Nanobody swaps against the bacterial cell shape determination protein CcmA

Target, CcmA: MTKPERDTAEGAISLIAPGMKIVGDCETDGTIRIEGRIEGTIRAGKSVVVGRSGEVIGDVFTQDAVISGRVSGNITAESRLELQATCDIQGELRSRRVQLDEGARFNGQVHMEEAGGSRVIKPALRPSETSAAASNPESPPAGG

Starting nanobody, numbered sequentially along the chain: EVQLVESGGGLVQAGGSLRLSCVASGIAVEDYIMAWYRQPPGNERDWVATIYGSIRTYADSVKGRFTVSRDNAKNTLYLQMNSLEPEDTATYYCWDRDNDIWGQGTLVTVSS

Backbone model:
């Protein structure tokens, strides 16, 4: 029976609601969705979703991650890391696949498992840059 | 007004050590997410370390060699750099993520 322990872990979804603050490490075999604030290390067996209002100060370890909020630290998503338009990340990213949506902001290094080439992608973004959407011709900056 | 002033940079031989300081004013450093970045000559700024509360997290290239710390009474961040390599040559900046304020930087040159 390859599913009994994985069914319980796979079906587990933990939600850190807006306004909640956790200081400490979080570990689950399943998925954690963060709309509040976590100060510590997060380990999720399946996925981590950092919502638009979510904040993580610390390291994230998971298989899949979808980031729409703020993360300060390392993100290791073994299979896939999706950076959505509202994310703001400072740290290093490690994943086999990285998807970058228009408007995503990050400053740091991206490590992907690629043969022969540069394994590090350094975005043009700097910590002071907030203009990823502004480089899109159809998304004007906060023009005044 | 928030200000960050880095110091402690200089010329050091490979294998040596250096400690950088970042003195803050206008904020209490323990209340904010603070980071060290570095900009190698001719390159973009790279993240080095972040400190907040009890959290210390580091770029892979400096793990085990660099230690970030803070003295709340002196409102100062530190970056202890050991086992320096020529690849560590850069201007080092401290950064207040929450207010998006940078210091002016301090140059570290590591000679082989």
């Amino acid at each position: 029976m390859t599913k009994p322990e994985r069914d319980t872990a796979e079906g587990a979804i933990s939600l850190i609601a807006p306004g909640m603050k956790i200081v400490g490490d979080c570990e689950t075999d399943g998925t954690i969705r963060i709309e509040g604030r976590i100060e510590g290390t997060i380990r999720a067996g399946k996925s981590v979703v950092v919502g638009r209002s979510g904040e993580v100060i610390g390291d994230v370890f998971t298989q899949d991650a979808v980031i729409s909020g703020r993360v300060s630290g390392n993100i290791t998503a073994e299979s896939r890391l999706e950076l959505q338009a509202t994310c703001d990340i400072q740290g290093e990213l490690r994943s086999r696949r990285v998807q970058l949506d228009e408007g995503a902001r990050f400053n740091g290094q991206v490590h992907m498992e690629e043969a022969g080439g540069s394994r590090v992608i350094k975005p043009a973004l700097r910590p002071s840059e907030t203009s990823a959407a502004a480089s899109n011709p159809e998304s004007p900056p906060a023009g005044g | 007004e928030v200000q960050l002033v880095e110091s402690g940079g200089g010329l050091v031989q490979a294998g040596g050590s250096l400690r950088l300081s970042c003195v803050a004013s206008g904020i209490a450093v323990e209340d904010y997410i603070m980071a060290w970045y570095r900009q190698p000559p001719g390159n973009e700024r790279d993240w080095v370390a972040t400190i907040y509360g009890s959290i210390r997290t580091y770029a892979d290239s400096v793990k085990g060699r660099f230690t970030v710390s803070r003295d709340n009474a002196k409102n100062t961040l530190y970056l202890q750099m050991n086992s320096l390599e020529p690849e560590d040559t850069a201007t080092y900046y401290c950064w207040d993520r929450d207010n998006d304020i940078w210091g002016q930087g301090t140059l570290v040159t590591v000679s082989s």

Every structure and binding outcome here is computed rather than measured.

If we swap in I33L and A59Y, does the binder hold onto the target any differently?

Result: Yes, it is predicted to lose much of its hold. In the starting design, which remains the parent, CDR1 Ile33 rests against target Ile57 and CDR2 Ala59 against target Glu92. The new design has no reliable pose, and neither swap can be blamed alone.

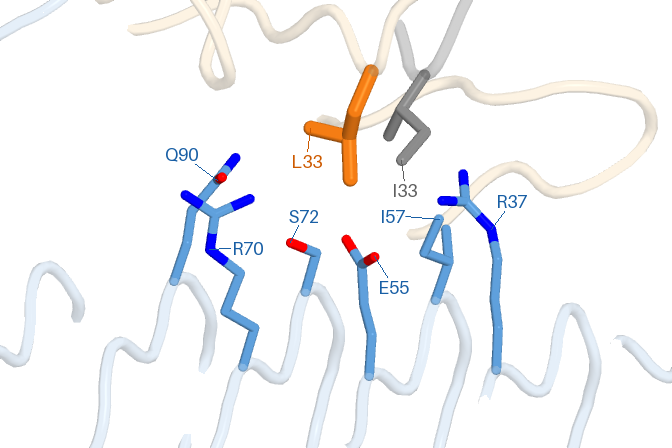
I33L near target Glu55, Ile57 and Ser72, with the old side chain gray, the new one orange and target residues blue. Here and below, any dashes link polar atoms that lie close in one sampled model; some don't hold up in repeat predictions, and the text doesn't count them.

Is it true that R97L would leave binding unaffected?

Result: No, predicted binding drops sharply. CDR3 Arg97 hydrogen-bonds to target Ser72, Gln90 and the Asp88 backbone. A leucine side chain cannot make these bonds, which may explain why no dependable complex emerges.

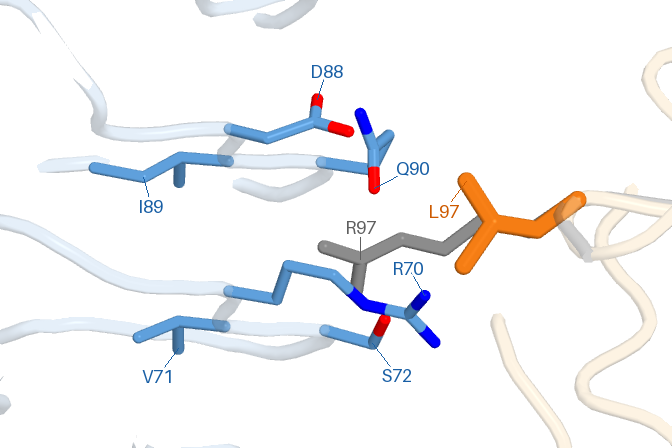
R97L laid onto the parent's pose, near target Ser72, Asp88 and Gln90.

After D100N, does the binder bind more or less avidly?

Result: More avidly, by prediction, and this design becomes the parent. Neither side chain at this CDR3 position touches the target steadily, but binder Arg97 gains a salt bridge to target Asp88. Removing a negative charge from the loop may free the arginine for that pairing.

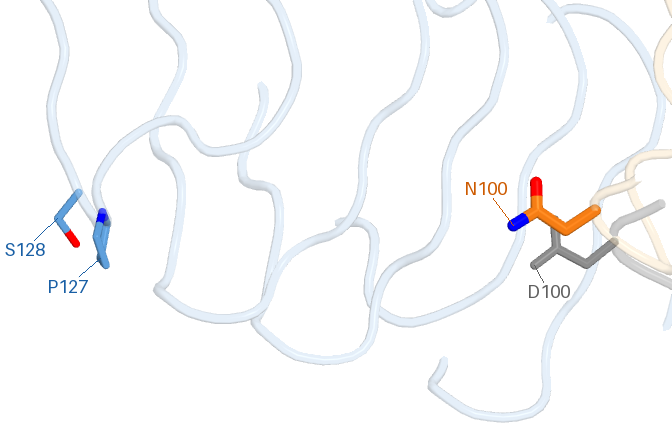
D100N with target Pro127 and Ser128.

Is the Y52L design better, worse or the same as the parent?

Result: Far worse, as modelled, with no trustworthy placement. CDR2 Tyr52 hydrogen-bonds to target Arg37 and lies against Arg37, Glu39 and Ile57. Leucine lacks both the hydroxyl and the broad ring that probably suit this partly charged patch.

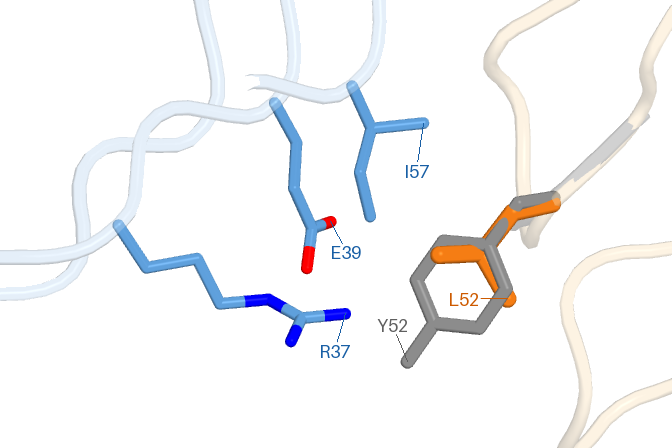
Y52L laid onto the parent's pose, near target Arg37, Glu39 and Ile57.

After I33Y, how well does this binder bind?

Result: It is expected to bind far less well. Binder Ile33 makes a nonpolar contact with target Ile57, whereas the tyrosine design finds no convincing pose. The ring may be too bulky here.

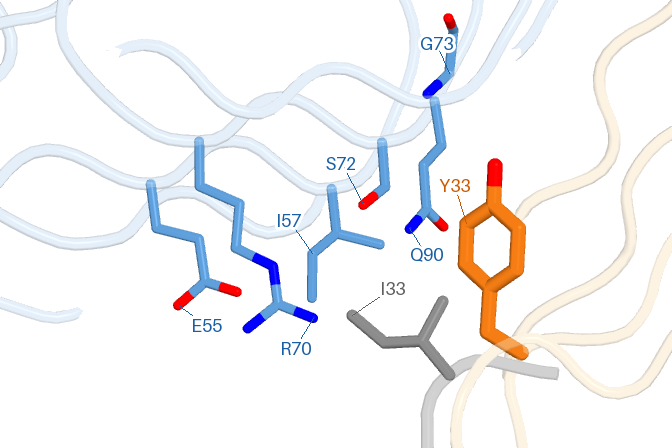
I33Y near target Glu55, Ile57 and Ser72.

Does Y52D improve binding?

Result: No, it makes predicted binding much worse and leaves the pose uncertain. Aspartate could in principle pair with target Arg37, but it gives up the ring's packing and may be repelled by target Glu39.

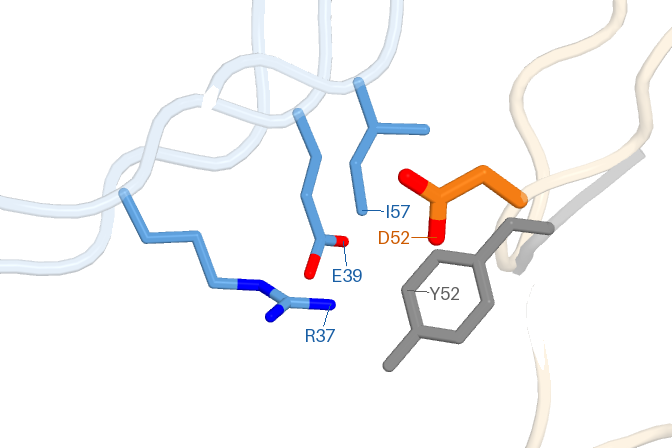
Y52D laid onto the parent's pose, near target Arg37, Glu39 and Ile57.

If we swap in I33T and T57H, does the binder hold on any differently?

Result: Yes, its computed hold is far weaker. In the parent, Ile33 touches target Ile57, and CDR2 Thr57 hydrogen-bonds to target Asp59 and Asn74. The new design cannot be placed reliably, and either swap could be responsible.

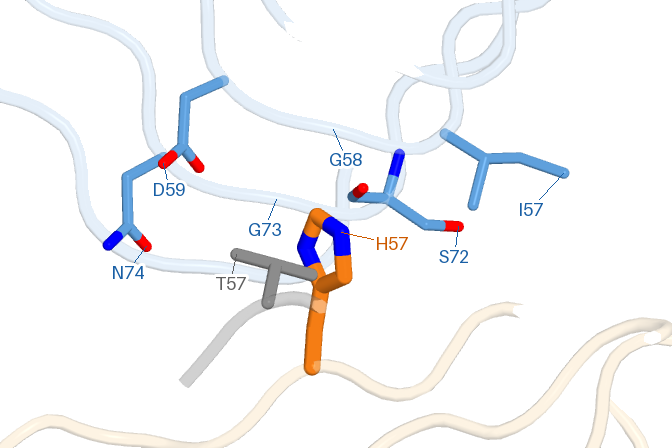
T57H near target Asp59, Gly73 and Asn74.

Is it true that R97K would leave binding unaffected?

Result: No, modelled binding falls steeply. Lysine hydrogen-bonds to target Ser72 and Gln90, but loses the salt bridge to target Asp88 and the bonds to the Val71 and Asp88 backbones. Binder Thr50 and Thr57 also lose their bonds to target Gln90 and Asn74, respectively. Charge alone seems insufficient, probably because arginine's forked end can bond to more partners at once.

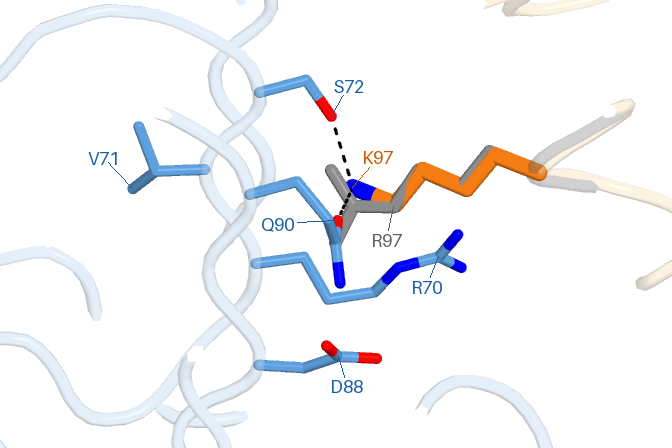
R97K near target Val71, Ser72 and Asp88, with the parent laid onto the new pose.

After I55V and Y58F, does the binder bind more or less avidly?

Result: More avidly, the prediction suggests, and both CDR2 swaps join the parent. Binder Val55 keeps isoleucine's contacts with target Glu39 and Ile57, and binder Phe58 keeps the backbone hydrogen bond to target Asn74. These unchanged contacts do not explain the gain or show which swap supplies it.

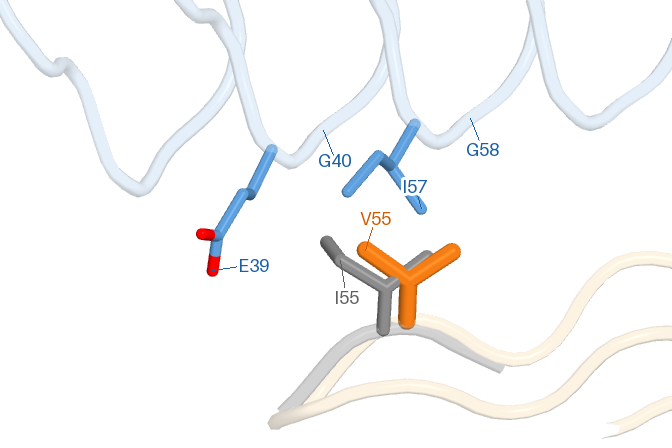
I55V near target Glu39 and Ile57.

Is the design with Y52Q and R97K better, worse or the same as the parent?

Result: Far worse, by prediction, with no settled pose. It gives up both the ring against target Arg37 and the arginine bonded to target Asp88. R97K was already damaging alone, so the share due to Y52Q is unknown.

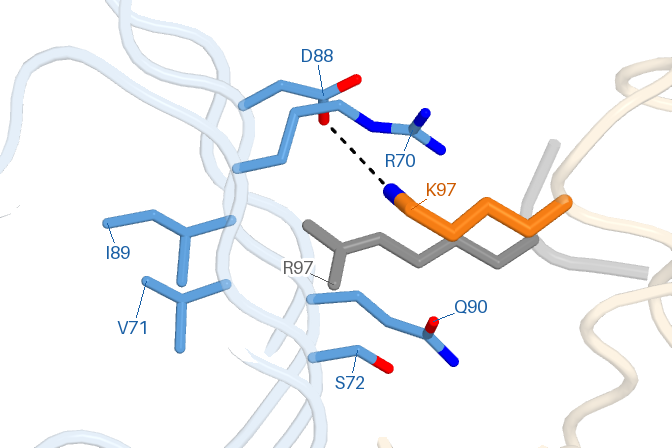
R97K near target Val71, Ser72, Asp88 and Gln90.

After R97D, how well does this binder bind?

Result: Much less well, as computed, and no credible complex appears. Reversing the charge probably turns attraction to target Asp88 into repulsion. Target Arg70 is close by, but evidently does not make an acid welcome here.

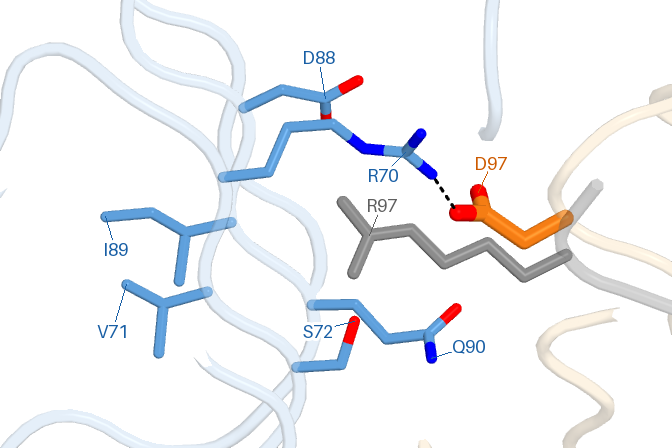
R97D near target Arg70, Ser72 and Asp88.

Does I33L alone improve binding?

Result: No, it is predicted to be roughly neutral, and the parent keeps Ile33. Leucine still touches target Ile57, though the pose moves. Binder Arg97 trades its links to target Val71 and Asp88 for a salt bridge to target Glu55. This tolerance casts suspicion on A59Y in the first design, although the parent has since changed.

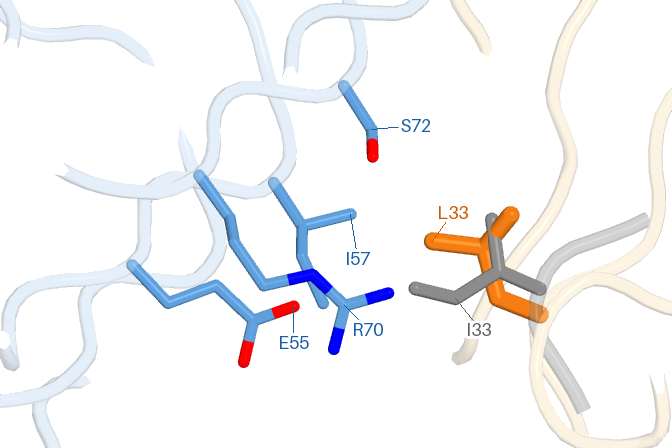
I33L near target Glu55, Ile57 and Arg70.

If we swap in I33Q, does the binder hold on any differently?

Result: Yes, its modelled hold weakens. In a shifted pose, glutamine keeps contact with target Ile57 and adds hydrogen bonds to target Glu55 and Ser72. Those bonds may not repay the cost of stripping water from a polar group where an aliphatic side chain fits.

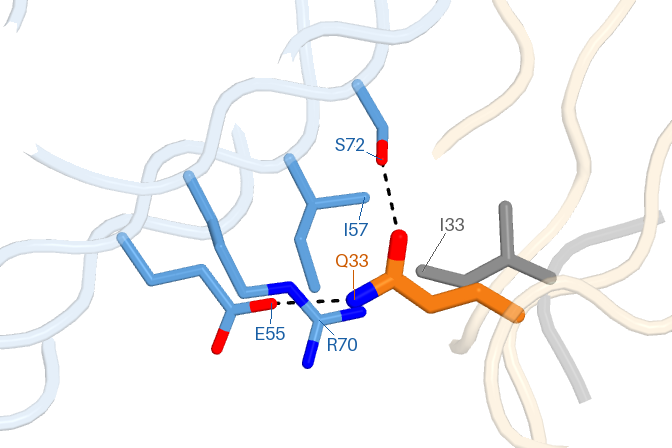
I33Q near target Glu55, Ile57 and Ser72.

Is it true that T57H alone would leave binding unaffected?

Result: No, predicted binding drops greatly, and the pose is unresolved. Binder Thr57 bonds to target Asp59 and Asn74, and the larger histidine probably cannot fit that arrangement. This swap could by itself account for the earlier loss alongside I33T.

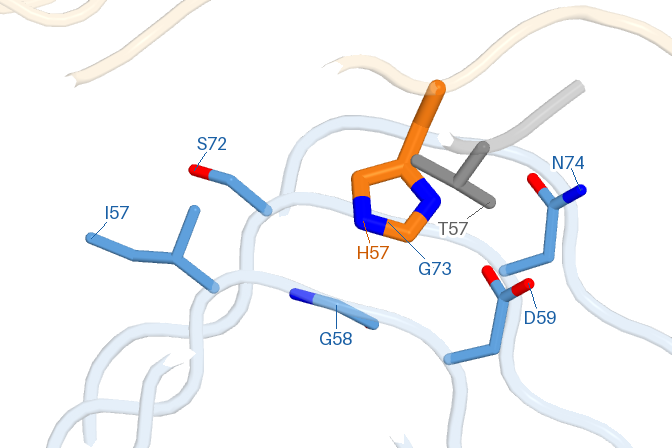
T57H near target Asp59 and Asn74.

After W95T, does the binder bind more or less avidly?

Result: More avidly, as modelled, and the swap joins the parent. CDR3 Trp95 leans on target Gln90, while threonine makes no lasting target contact. The contacts do not explain the gain, though less bulk might let neighbouring residues settle better.

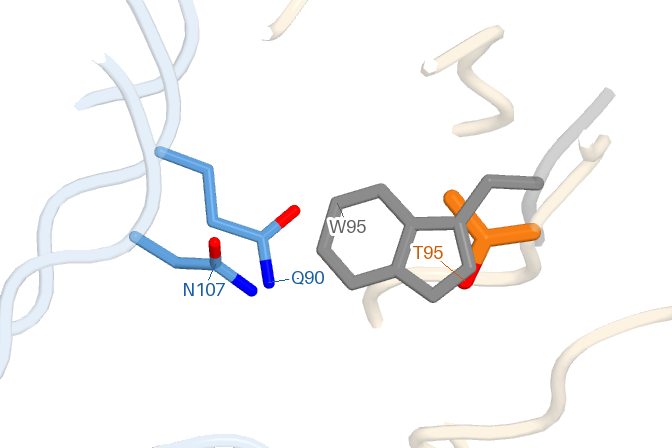
W95T with target Gln90 and Asn107.

Is the design with F58L and R97K better, worse or the same as the parent?

Result: It is predicted to be far worse, and its placement is unreliable. Binder Phe58 bonds to target Asn74 through the backbone, which leucine could also do. Losing the bonds of binder Arg97 may be explanation enough, so F58L cannot be judged separately.

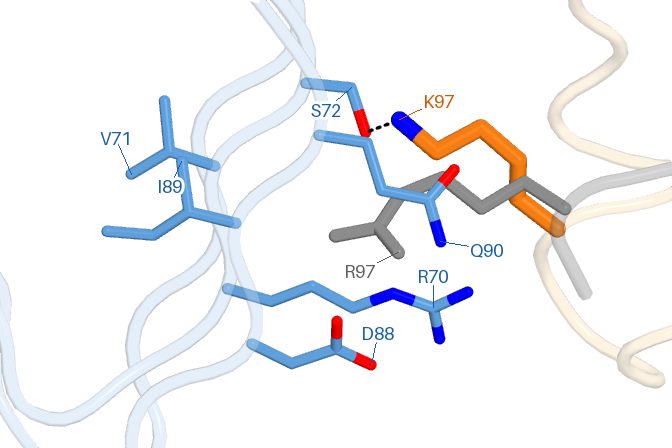
R97K near target Arg70, Asp88 and Gln90.

After D98G, how well does this binder bind?

Result: It is expected to bind far less well. CDR3 Asp98 forms a salt bridge with target Arg70, whereas glycine only grazes target Gln90. The binder shifts, and its Tyr37, Trp47 and Arg97 lose hydrogen bonds to target Asn107, Gln109 and Ser72, respectively. The lost charge pair and a floppier loop may both contribute.

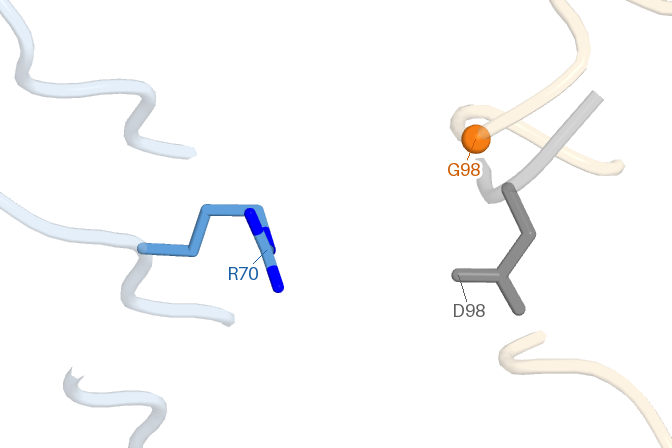
D98G with target Arg70.

Does Y52T improve binding?

Result: No, it makes computed binding much worse. The pose changes, and threonine hydrogen-bonds to target Glu39 but loses tyrosine's contacts with target Arg37 and Ile57. A hydroxyl apparently cannot substitute for the ring's reach and surface.

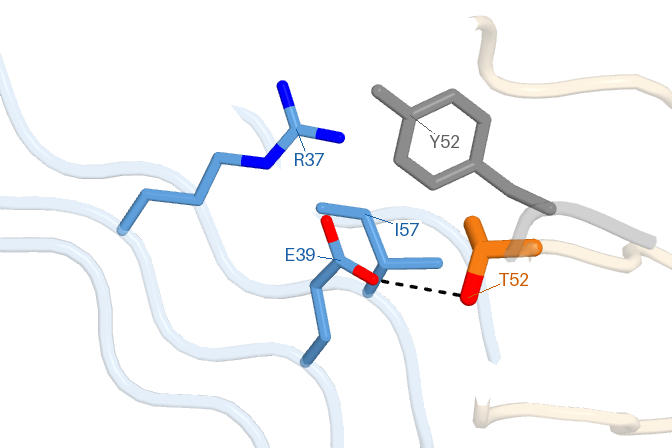
Y52T near target Arg37, Glu39 and Ile57.

The best design carries I55V, Y58F, W95T and D100N, and is predicted to bind far better than the start.

Final sequence: EVQLVESGGGLVQAGGSLRLSCVASGIAVEDYIMAWYRQPPGNERDWVATIYGSVRTFADSVKGRFTVSRDNAKNTLYLQMNSLEPEDTATYYCTDRDNNIWGQGTLVTVSS

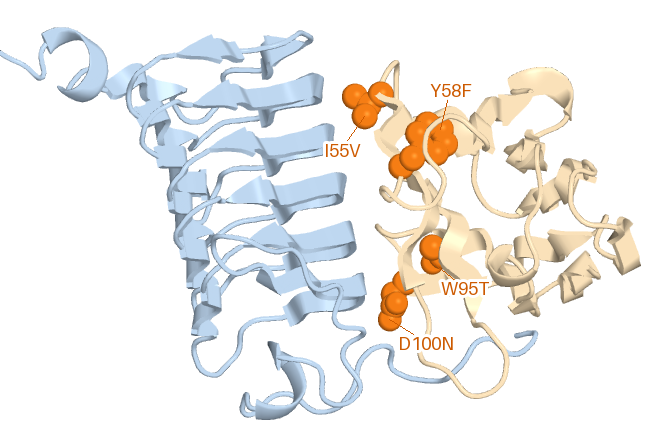
The whole final complex, with the target pale blue, the binder pale orange and side chains that differ from the start as orange spheres.

Against CcmA, the predictions favor a binder with arginine at 97, bonding to target Val71, Ser72 and Asp88, and aspartate at 98, pairing with target Arg70. In CDR2 they favor tyrosine at 52 across target Arg37, Glu39 and Ile57, and a small polar threonine at 57 for target Asp59 and Asn74. Binder position 33 does best with a medium aliphatic side chain, isoleucine or leucine, against target Ile57. The binder's framework also makes contacts, notably through Tyr37, Trp47 and Asp60, but their preferences are untested.

The predicted gains lie around that core: Val55 with Phe58, the smaller Thr95 and the uncharged Asn100 on the binder. The predictions argue against shorter side chains at 52, tyrosine or glutamine at 33, histidine at 57, glycine at 98 and replacing Arg97, even with lysine.